# Side-chain swaps in a minibinder against heme-binding protein

The target is heme-binding protein.

Target sequence: MSTHRQTVTITYETAARAVALALEIGAERGLPTVASVADPSMTLIAYGMADGSTPHSADTSQRKAKSSASIRRRTGQIAEALSAALPLGTGGTMTTIDGGVPIFFGEHHVGGLGIAGGPPALDAEIALETLKRLGARTEGMEP

Starting binder sequence: SNDRVYTSEEAQRFLRNAIAAFKVAKMSEDDINALRRIKEKVAKEKDTYDSEDMAKIRDEAEKQIKNPDAMLLFDAILAAFLN

A model of the two together, with the target as the first chain:
């Protein structure tokens, strides 16, 4: 039995690029957007907030990133029955509000992306378009 | 974090929190009782719990919890507790 295992995590450079792309895509759609990227251990790696974003969107983007990074599911696809229990049990760290997506490059799960600032469905669309432009997986996360 | 040692009371508090969350999620009484049994065992067995001990608690929960959504919720709460 091994005493340790290797893990992979998103690089800062890629996380920062994901944030920049997300804000750019939000701007294209007329939405001031907040974006966060967390690694699989829920460590925040990159964060960006467009001018004009609502203050609560900062924390919300981080919760979505951490949730999708840890659970490895799009936050809006987590069972509705967990919508109150997950934030309660995690002390507010996690959420089921749509707009969070796990980041995969090929078979490697490397983190999570959280988008806030618009309606949750539009936040999720920005998240998925960001993954597409990044070359990351979107399969299984579309409606 | 990964080298932290938890008291029996801290580990029990984690399990009380998980039980409360299971109730909010309307999990089955069988799955709630699985957590209660684990909490009772934690109260009796050790004064301190290291990361390996917490992994054993997780393994026991996985063996007893039937609903995959309940196990997802348990794992999320554990991840937040260890972080």
């Amino acid at each position: 039995m091994s005493t340790h295992r290797q893990t992979v995590t998103i690089t800062y450079e890629t996380a920062a690029r994901a944030v920049a792309l997300a804000l750019e895509i939000g701007a294209e759609r007329g939405l001031p957007t907040v974006a966060s990227v967390a690694d699989p251990s829920m460590t925040l790696i990159a964060y960006g907030m467009a001018d004009g974003s609502t203050p609560h969107s900062a924390d919300t983007s981080q919760r979505k990133a951490k949730s999708s990074a840890s659970i490895r599911r799009r936050t809006g696809q987590i069972a509705e029955a967990l919508s109150a229990a997950l934030p309660l049990g995690t002390g507010g760290t996690m959420t089921t509000i749509d707009g969070g997506v796990p980041i995969f490059f090929g078979e490697h799960h490397v983190g999570g992306l959280g988008i806030a600032g618009g309606p949750p469905a539009l936040d999720a669309e920005i998240a998925l378009e960001t993954l597409k432009r990044l070359g990351a997986r979107t399969e299984g996360m579309e409606p | 974090s990964n080298d932290r040692v938890y008291t029996s009371e801290e580990a029990q508090r984690f399990l009380r929190n998980a039980i409360a969350a299971f109730k909010v999620a309307k999990m089955s009484e069988d799955d709630i009782n699985a957590l209660r049994r684990i909490k009772e065992k934690v109260a009796k067995e050790k004064d301190t719990y290291d990361s390996e001990d917490m992994a054993k608690i997780r393994d026991e929960a996985e063996k007893q919890i039937k609903n995959p959504d309940a196990m997802l919720l348990f794992d999320a709460i554990l991840a937040a507790f260890l972080n």

All structures and binding effects described here come from computation rather than measurement.

## 1. Ala25Lys

Under the Ala25Lys variant, interaction with the target is predicted to be strongly disfavoured relative to the starting design, which is the initial reference. Ala25, on binder helix 1, grazes the target's Ala81, Leu82 and Ala85. With lysine there, no reliable bound arrangement emerges. This nonpolar helical patch probably tolerates little beyond a methyl group and offers nothing to offset a charge.

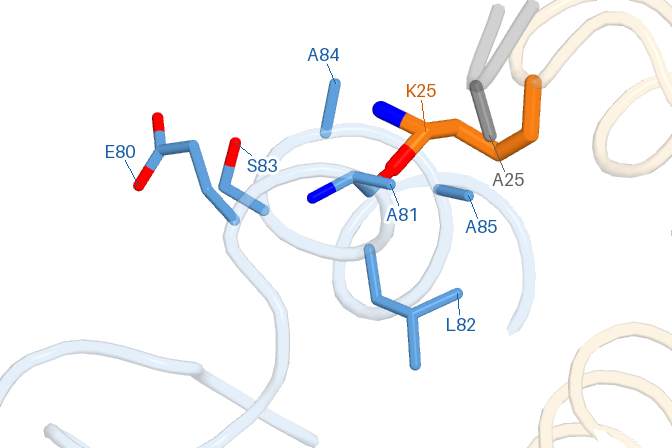
Ala25Lys near target Ala81, Leu82 and Ala85, with the old side chain in gray, the new one in orange and target residues in blue. The close-ups each come from a single predicted structure, whose polar contacts are dashed; the discussion ignores those that don't recur across predictions.

## 2. Leu73Phe

All told, the Leu73Phe variant is predicted to bind the target much more weakly. Leu73, on binder helix 4, rests against the target's Leu82, Ala85 and Leu86, whereas the variant cannot be placed with confidence. Both side chains are hydrophobic, so the likely problem is the shape of the larger, flat ring.

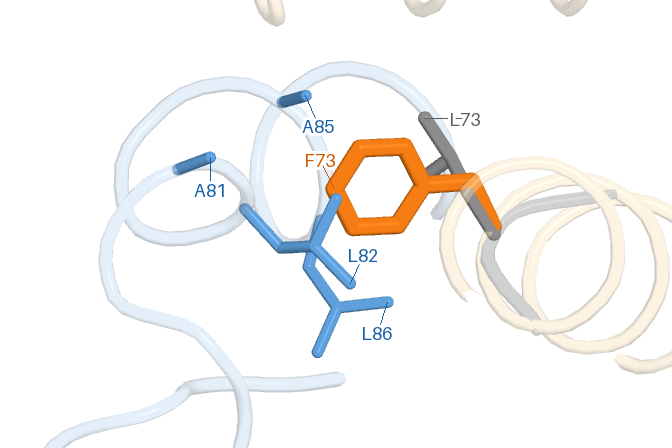
Leu73Phe laid onto the earlier design's pose, near target Leu82, Ala85 and Leu86.

## 3. Ala21Glu

The Ala21Glu form of the binder is expected to grip the target far less tightly. Ala21, on binder helix 1, lightly brushes the target's Ala85, Leu88 and Gly89. Glutamate leaves the modelled complex uncertain, perhaps because its carboxylate would shed water without finding a positive partner among these residues.

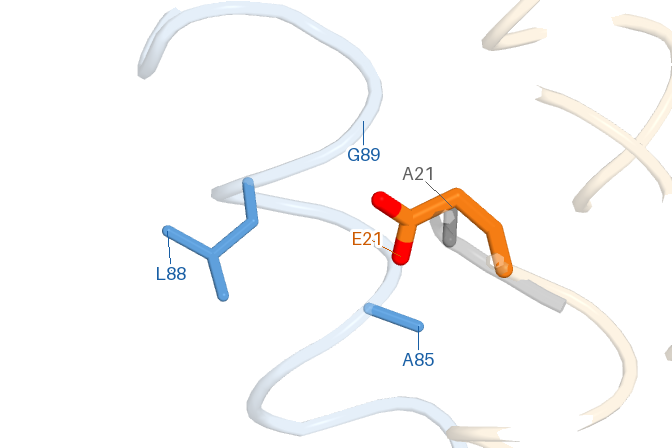
Ala21Glu near target Ala85, Leu88 and Gly89.

## 4. Ala79Asn

In the prediction, the Ala79Asn variant looks like a much worse binder than the reference. Ala79, on binder helix 4, lies just within reach of the target's Met42 and Ser70. Asparagine keeps only a faint contact with Met42, and the binder's Asn83 loses its packing on that same methionine. A polar side chain that favours helices less than alanine may unsettle this end of the binder.

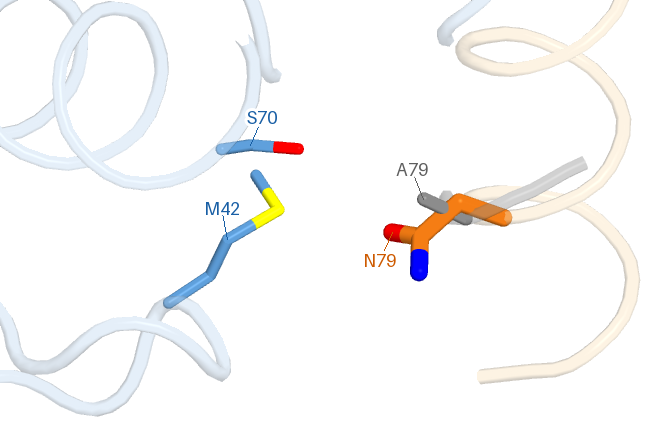
Ala79Asn near target Met42 and Ser70.

## 5. Asn17Leu

With the Asn17Leu swap, interaction with the target is predicted to be disfavoured. Asn17, on binder helix 1, both packs against the target's Gly89 and forms a hydrogen bond to its backbone. Leucine retains the packing, but its hydrocarbon side chain cannot make the bond, which probably accounts for the decline.

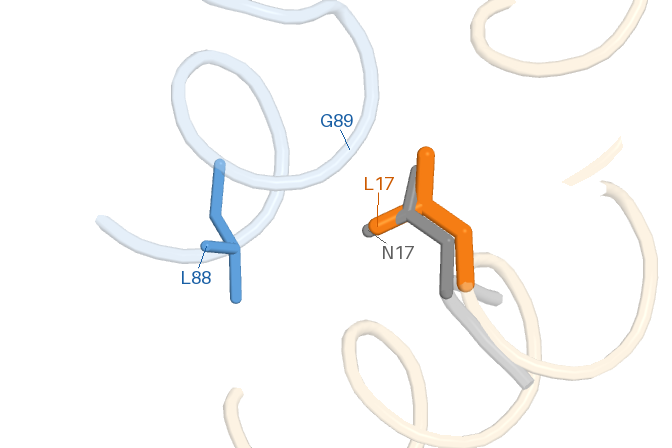
Asn17Leu near target Leu88 and Gly89.

## 6. Ala79Ser

Overall, the Ala79Ser variant binds the target much more weakly in the model. Serine keeps the binder alanine's marginal contacts with target Met42 and Ser70 and adds one with Met94, which does not explain so large a drop. Like asparagine, serine is more polar and less suited to a helix than alanine, and either property could matter.

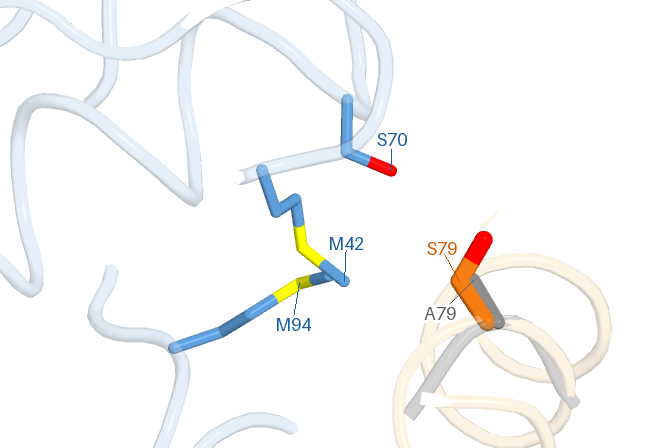
Ala79Ser near target Met42, Ser70 and Met94.

## 7. Asn83Leu

The Asn83Leu form of the binder is expected to grip the target more tightly. Residue 83, in the loop at the binder's C-terminus, packs against the target's Met42 both before and after the swap. The gain therefore seems to lie in the chemistry of the contact, since leucine is a better match than a polar amide for nonpolar methionine. This variant becomes the reference, and subsequent trials carry Leu83.

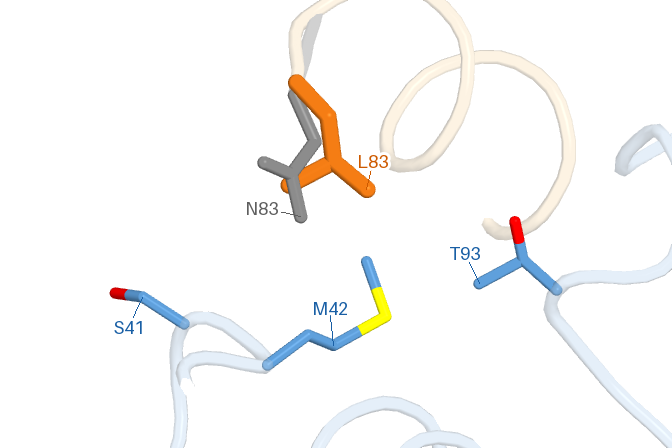
Asn83Leu near target Ser41, Met42 and Thr93.

## 8. Ala21Ile

The Ala21Ile variant looks, by prediction, like a far worse binder than the reference. The binder's Ala21 now skims the target's Ala85 and Gly89, and isoleucine yields no dependable placement. Being uncharged and hydrophobic is evidently not enough here. Isoleucine branches right beside the backbone, which may put bulk where the two helices approach closely.

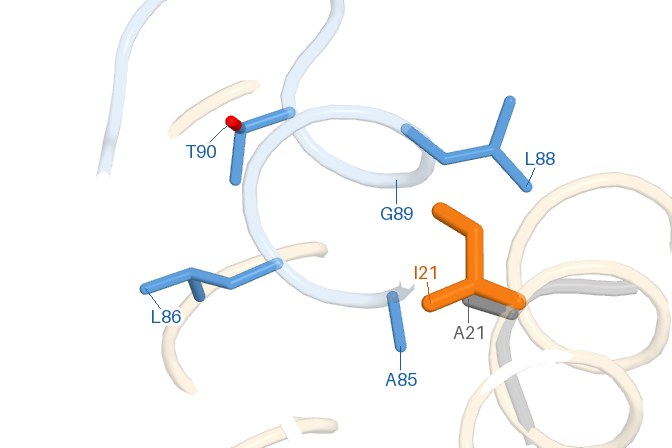
Ala21Ile laid onto the earlier design's pose, near target Ala85, Leu88 and Gly89.

## 9. Ala80Trp

Under the Ala80Trp variant, the computed interaction with the target is heavily disfavoured. Ala80, on binder helix 4, sits against the target's Thr90. Tryptophan packs against Thr90, Gly91 and Thr93, and forms hydrogen bonds to Thr93 and the backbone of Thr90. These added contacts do not explain the outcome. Accommodating the large ring may carry a cost that outweighs them.

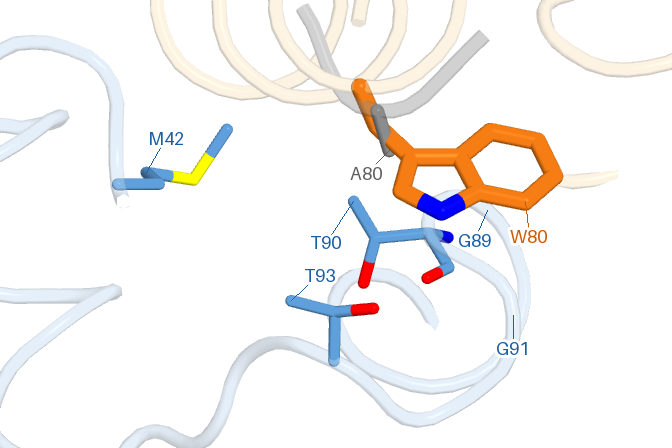
Ala80Trp near target Thr90, Gly91 and Thr93.

## 10. Leu72Trp

All told, the Leu72Trp variant is expected to bind the target far more weakly. Leu72, on binder helix 4, lies against the target's Ile71 and Arg73, whose side chains both offer hydrocarbon surface. With tryptophan, the position of the binder becomes uncertain. A rigid aromatic group plausibly fits this site less well than the smaller leucine.

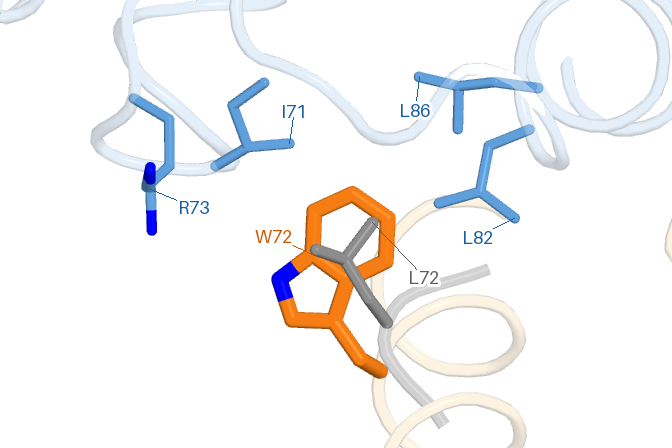
Leu72Trp near target Ile71, Arg73, Leu82 and Leu86.

## 11. Ile77Lys

The Ile77Lys form of the binder is predicted to grip the target much less tightly. Ile77, on binder helix 4, covers the target's Gly89, where the absence of a side chain allows a close approach to the backbone. Lysine gives no trustworthy complex, probably because it replaces a compact hydrophobic surface with a flexible chain whose charge is costly to bury.

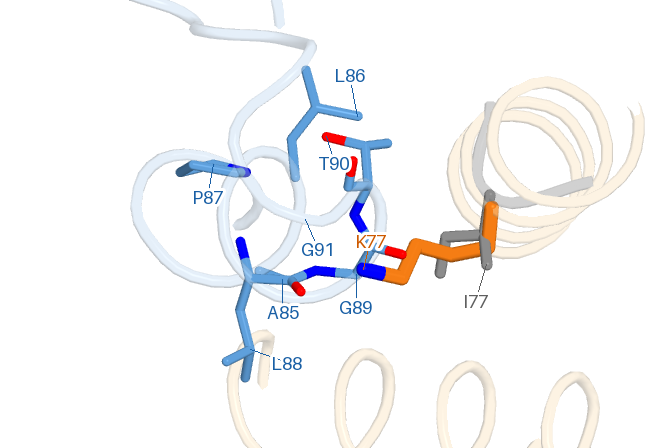
Ile77Lys laid onto the earlier design's pose, near target Leu86, Gly89 and Thr90.

## 12. Ala76Lys

As modelled, the Ala76Lys variant looks like a much poorer binder than the reference. Ala76, on binder helix 4, nestles against the target's Met94, and no convincing bound arrangement is found once it is replaced. Where a methyl group already reaches the target, a long, charged side chain probably lacks both room and access to water.

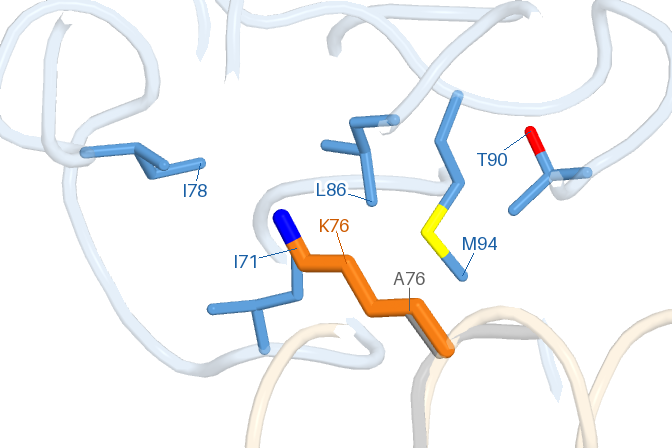
Ala76Lys laid onto the earlier design's pose, near target Leu86, Thr90 and Met94.

## 13. Leu72Phe

With the Leu72Phe swap, interaction with the target is expected to be strongly disfavoured. Phenylalanine keeps the binder leucine's contacts with target Ile71 and Arg73 and also reaches Leu82. On binder helix 1, Ala21 gains packing against target Ala85, but Asn17 loses its hydrogen bond to the Gly89 backbone. These distant changes suggest that the ring shifts how the binder sits. Together with Leu72Trp, the result argues against aromatic bulk here.

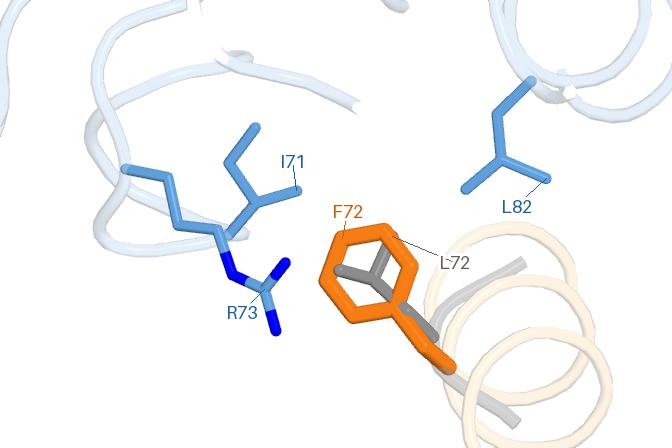
Leu72Phe near target Ile71, Arg73 and Leu82.

## 14. Leu73Phe

On balance, the Leu73Phe variant, now made in the Leu83 background, is predicted to bind the target much more weakly. As in trial 2, the binder's Leu73 packs against target Leu82, Ala85 and Leu86, while phenylalanine leaves the complex unresolved. The change at the C-terminus does not compensate for what appears to be a poor fit of the ring.

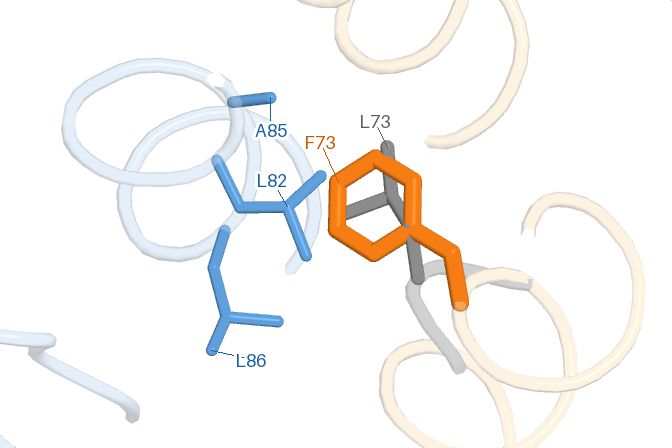
Leu73Phe near target Leu82, Ala85 and Leu86.

## 15. Ala25Val

The Ala25Val form of the binder grips the target far less tightly in the prediction. The binder's Ala25 only just meets target Ala81, Leu82 and Ala85, yet valine produces no reliable placement. Valine is nonpolar, so charge cannot be the only difficulty at this position. The light contact may reflect a narrow gap that cannot take a branched side chain.

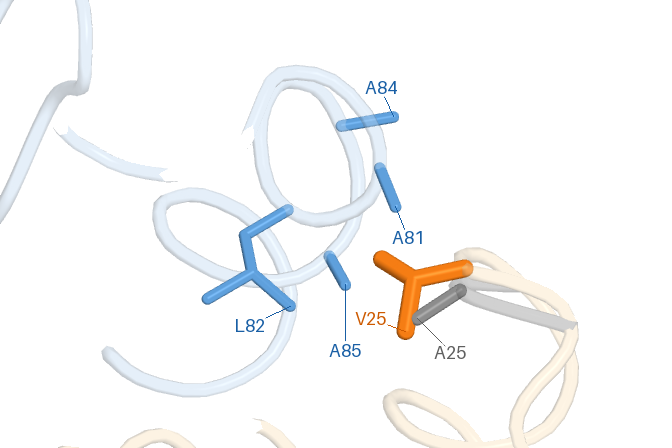
Ala25Val laid onto the earlier design's pose, near target Ala81, Leu82 and Ala85.

## 16. Ala25Ser

The Ala25Ser variant is modelled as a far worse binder than the reference. Serine adds only a hydroxyl to the binder side chain facing target Ala81, Leu82 and Ala85, but the bound arrangement again becomes uncertain. Taken with lysine and valine, this suggests that the position needs a residue that is at once small, nonpolar and favourable to a helix.

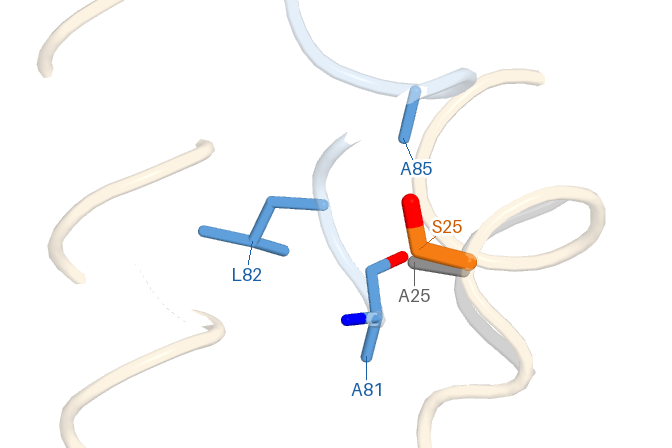
Ala25Ser laid onto the earlier design's pose, near target Ala81, Leu82 and Ala85.

## 17. Leu83Met

Under the Leu83Met variant, interaction with the target is predicted to be essentially unaffected. Methionine at the binder's C-terminus packs against target Met42, as leucine does. The site appears to reward nonpolar character without distinguishing between these two shapes. The reference keeps Leu83.

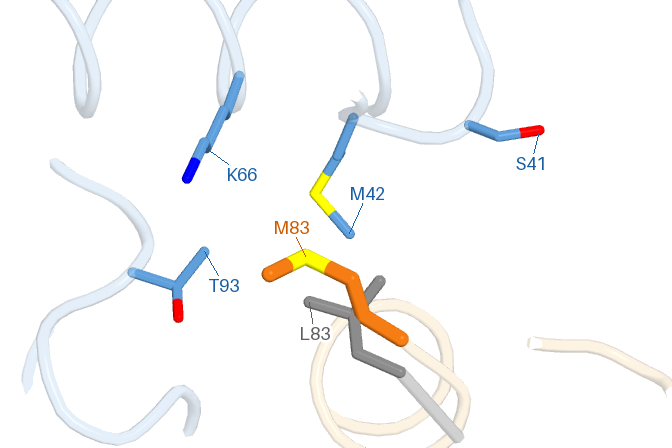
Leu83Met near target Ser41, Met42, Lys66 and Thr93.

## 18. Ala21Asn

All told, the Ala21Asn variant is predicted to bind the target more strongly. The binder's Ala21 makes only glancing contact with target Ala85 and Gly89, whereas asparagine packs against Leu88 and Gly89. The binder's Val24 gives up its own contact with Leu88. No new hydrogen bond appears, so the benefit probably comes from fit. Asparagine is shorter than glutamate, is neutral, and lacks isoleucine's branch beside the backbone, which may let it fill space that those residues cannot use. This variant becomes the reference.

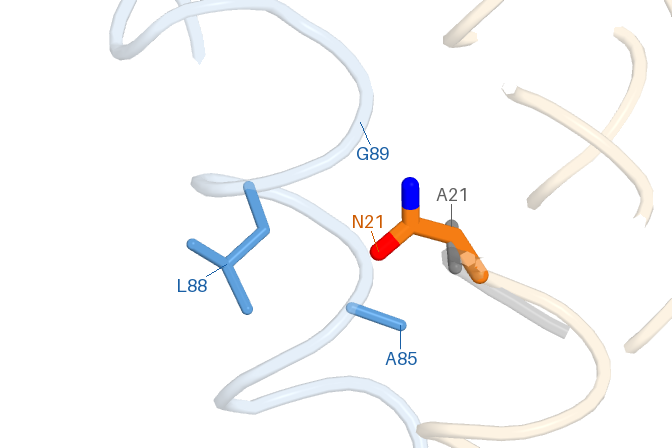
Ala21Asn near target Ala85, Leu88 and Gly89.

## Final design and target preferences

The best design overall is Ala21Asn+Asn83Leu. It is predicted to bind better than the starting design, and its interface is modelled with confidence.

Final binder sequence: SNDRVYTSEEAQRFLRNAIANFKVAKMSEDDINALRRIKEKVAKEKDTYDSEDMAKIRDEAEKQIKNPDAMLLFDAILAAFLL

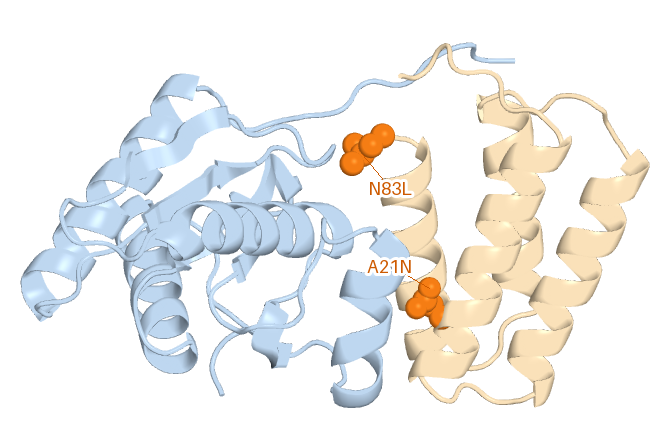
The whole final complex, with the target in pale blue, the binder in pale orange and the side chains that differ from the start as orange spheres.

The predictions favour a closely fitted, mostly nonpolar interface carried by binder helices 1 and 4. On helix 4, Leu73 meets target Leu82, Ala85 and Leu86, Leu72 meets Ile71, and Ile77 covers Gly89. Medium-sized aliphatic side chains are preferred at these binder positions. Alanine is favoured at binder positions 76 and 80, against target Met94 and Thr90. At binder position 83, either leucine or methionine suits target Met42.

On helix 1, the predictions favour neutral amides near the target's Gly89. The binder's Asn17 supplies a hydrogen bond to its backbone, and Asn21 packs against it and Leu88. The binder's Val24 contacts target Ala84 and Ala85, although no swap tests its importance. Binder positions 25 and 79, despite their faint contacts, do better with alanine than with any replacement tried, even serine.

The changes to avoid in the binder, according to the predictions, are aromatic rings at 72, 73 and 80, charges at 21, 25, 76 and 77, branching beside the backbone at 21 and 25, and loss of the hydrogen bond at 17. Additional contacts alone are a poor guide, as both Ala80Trp and Leu72Phe reach more of the target yet are predicted to bind much more weakly.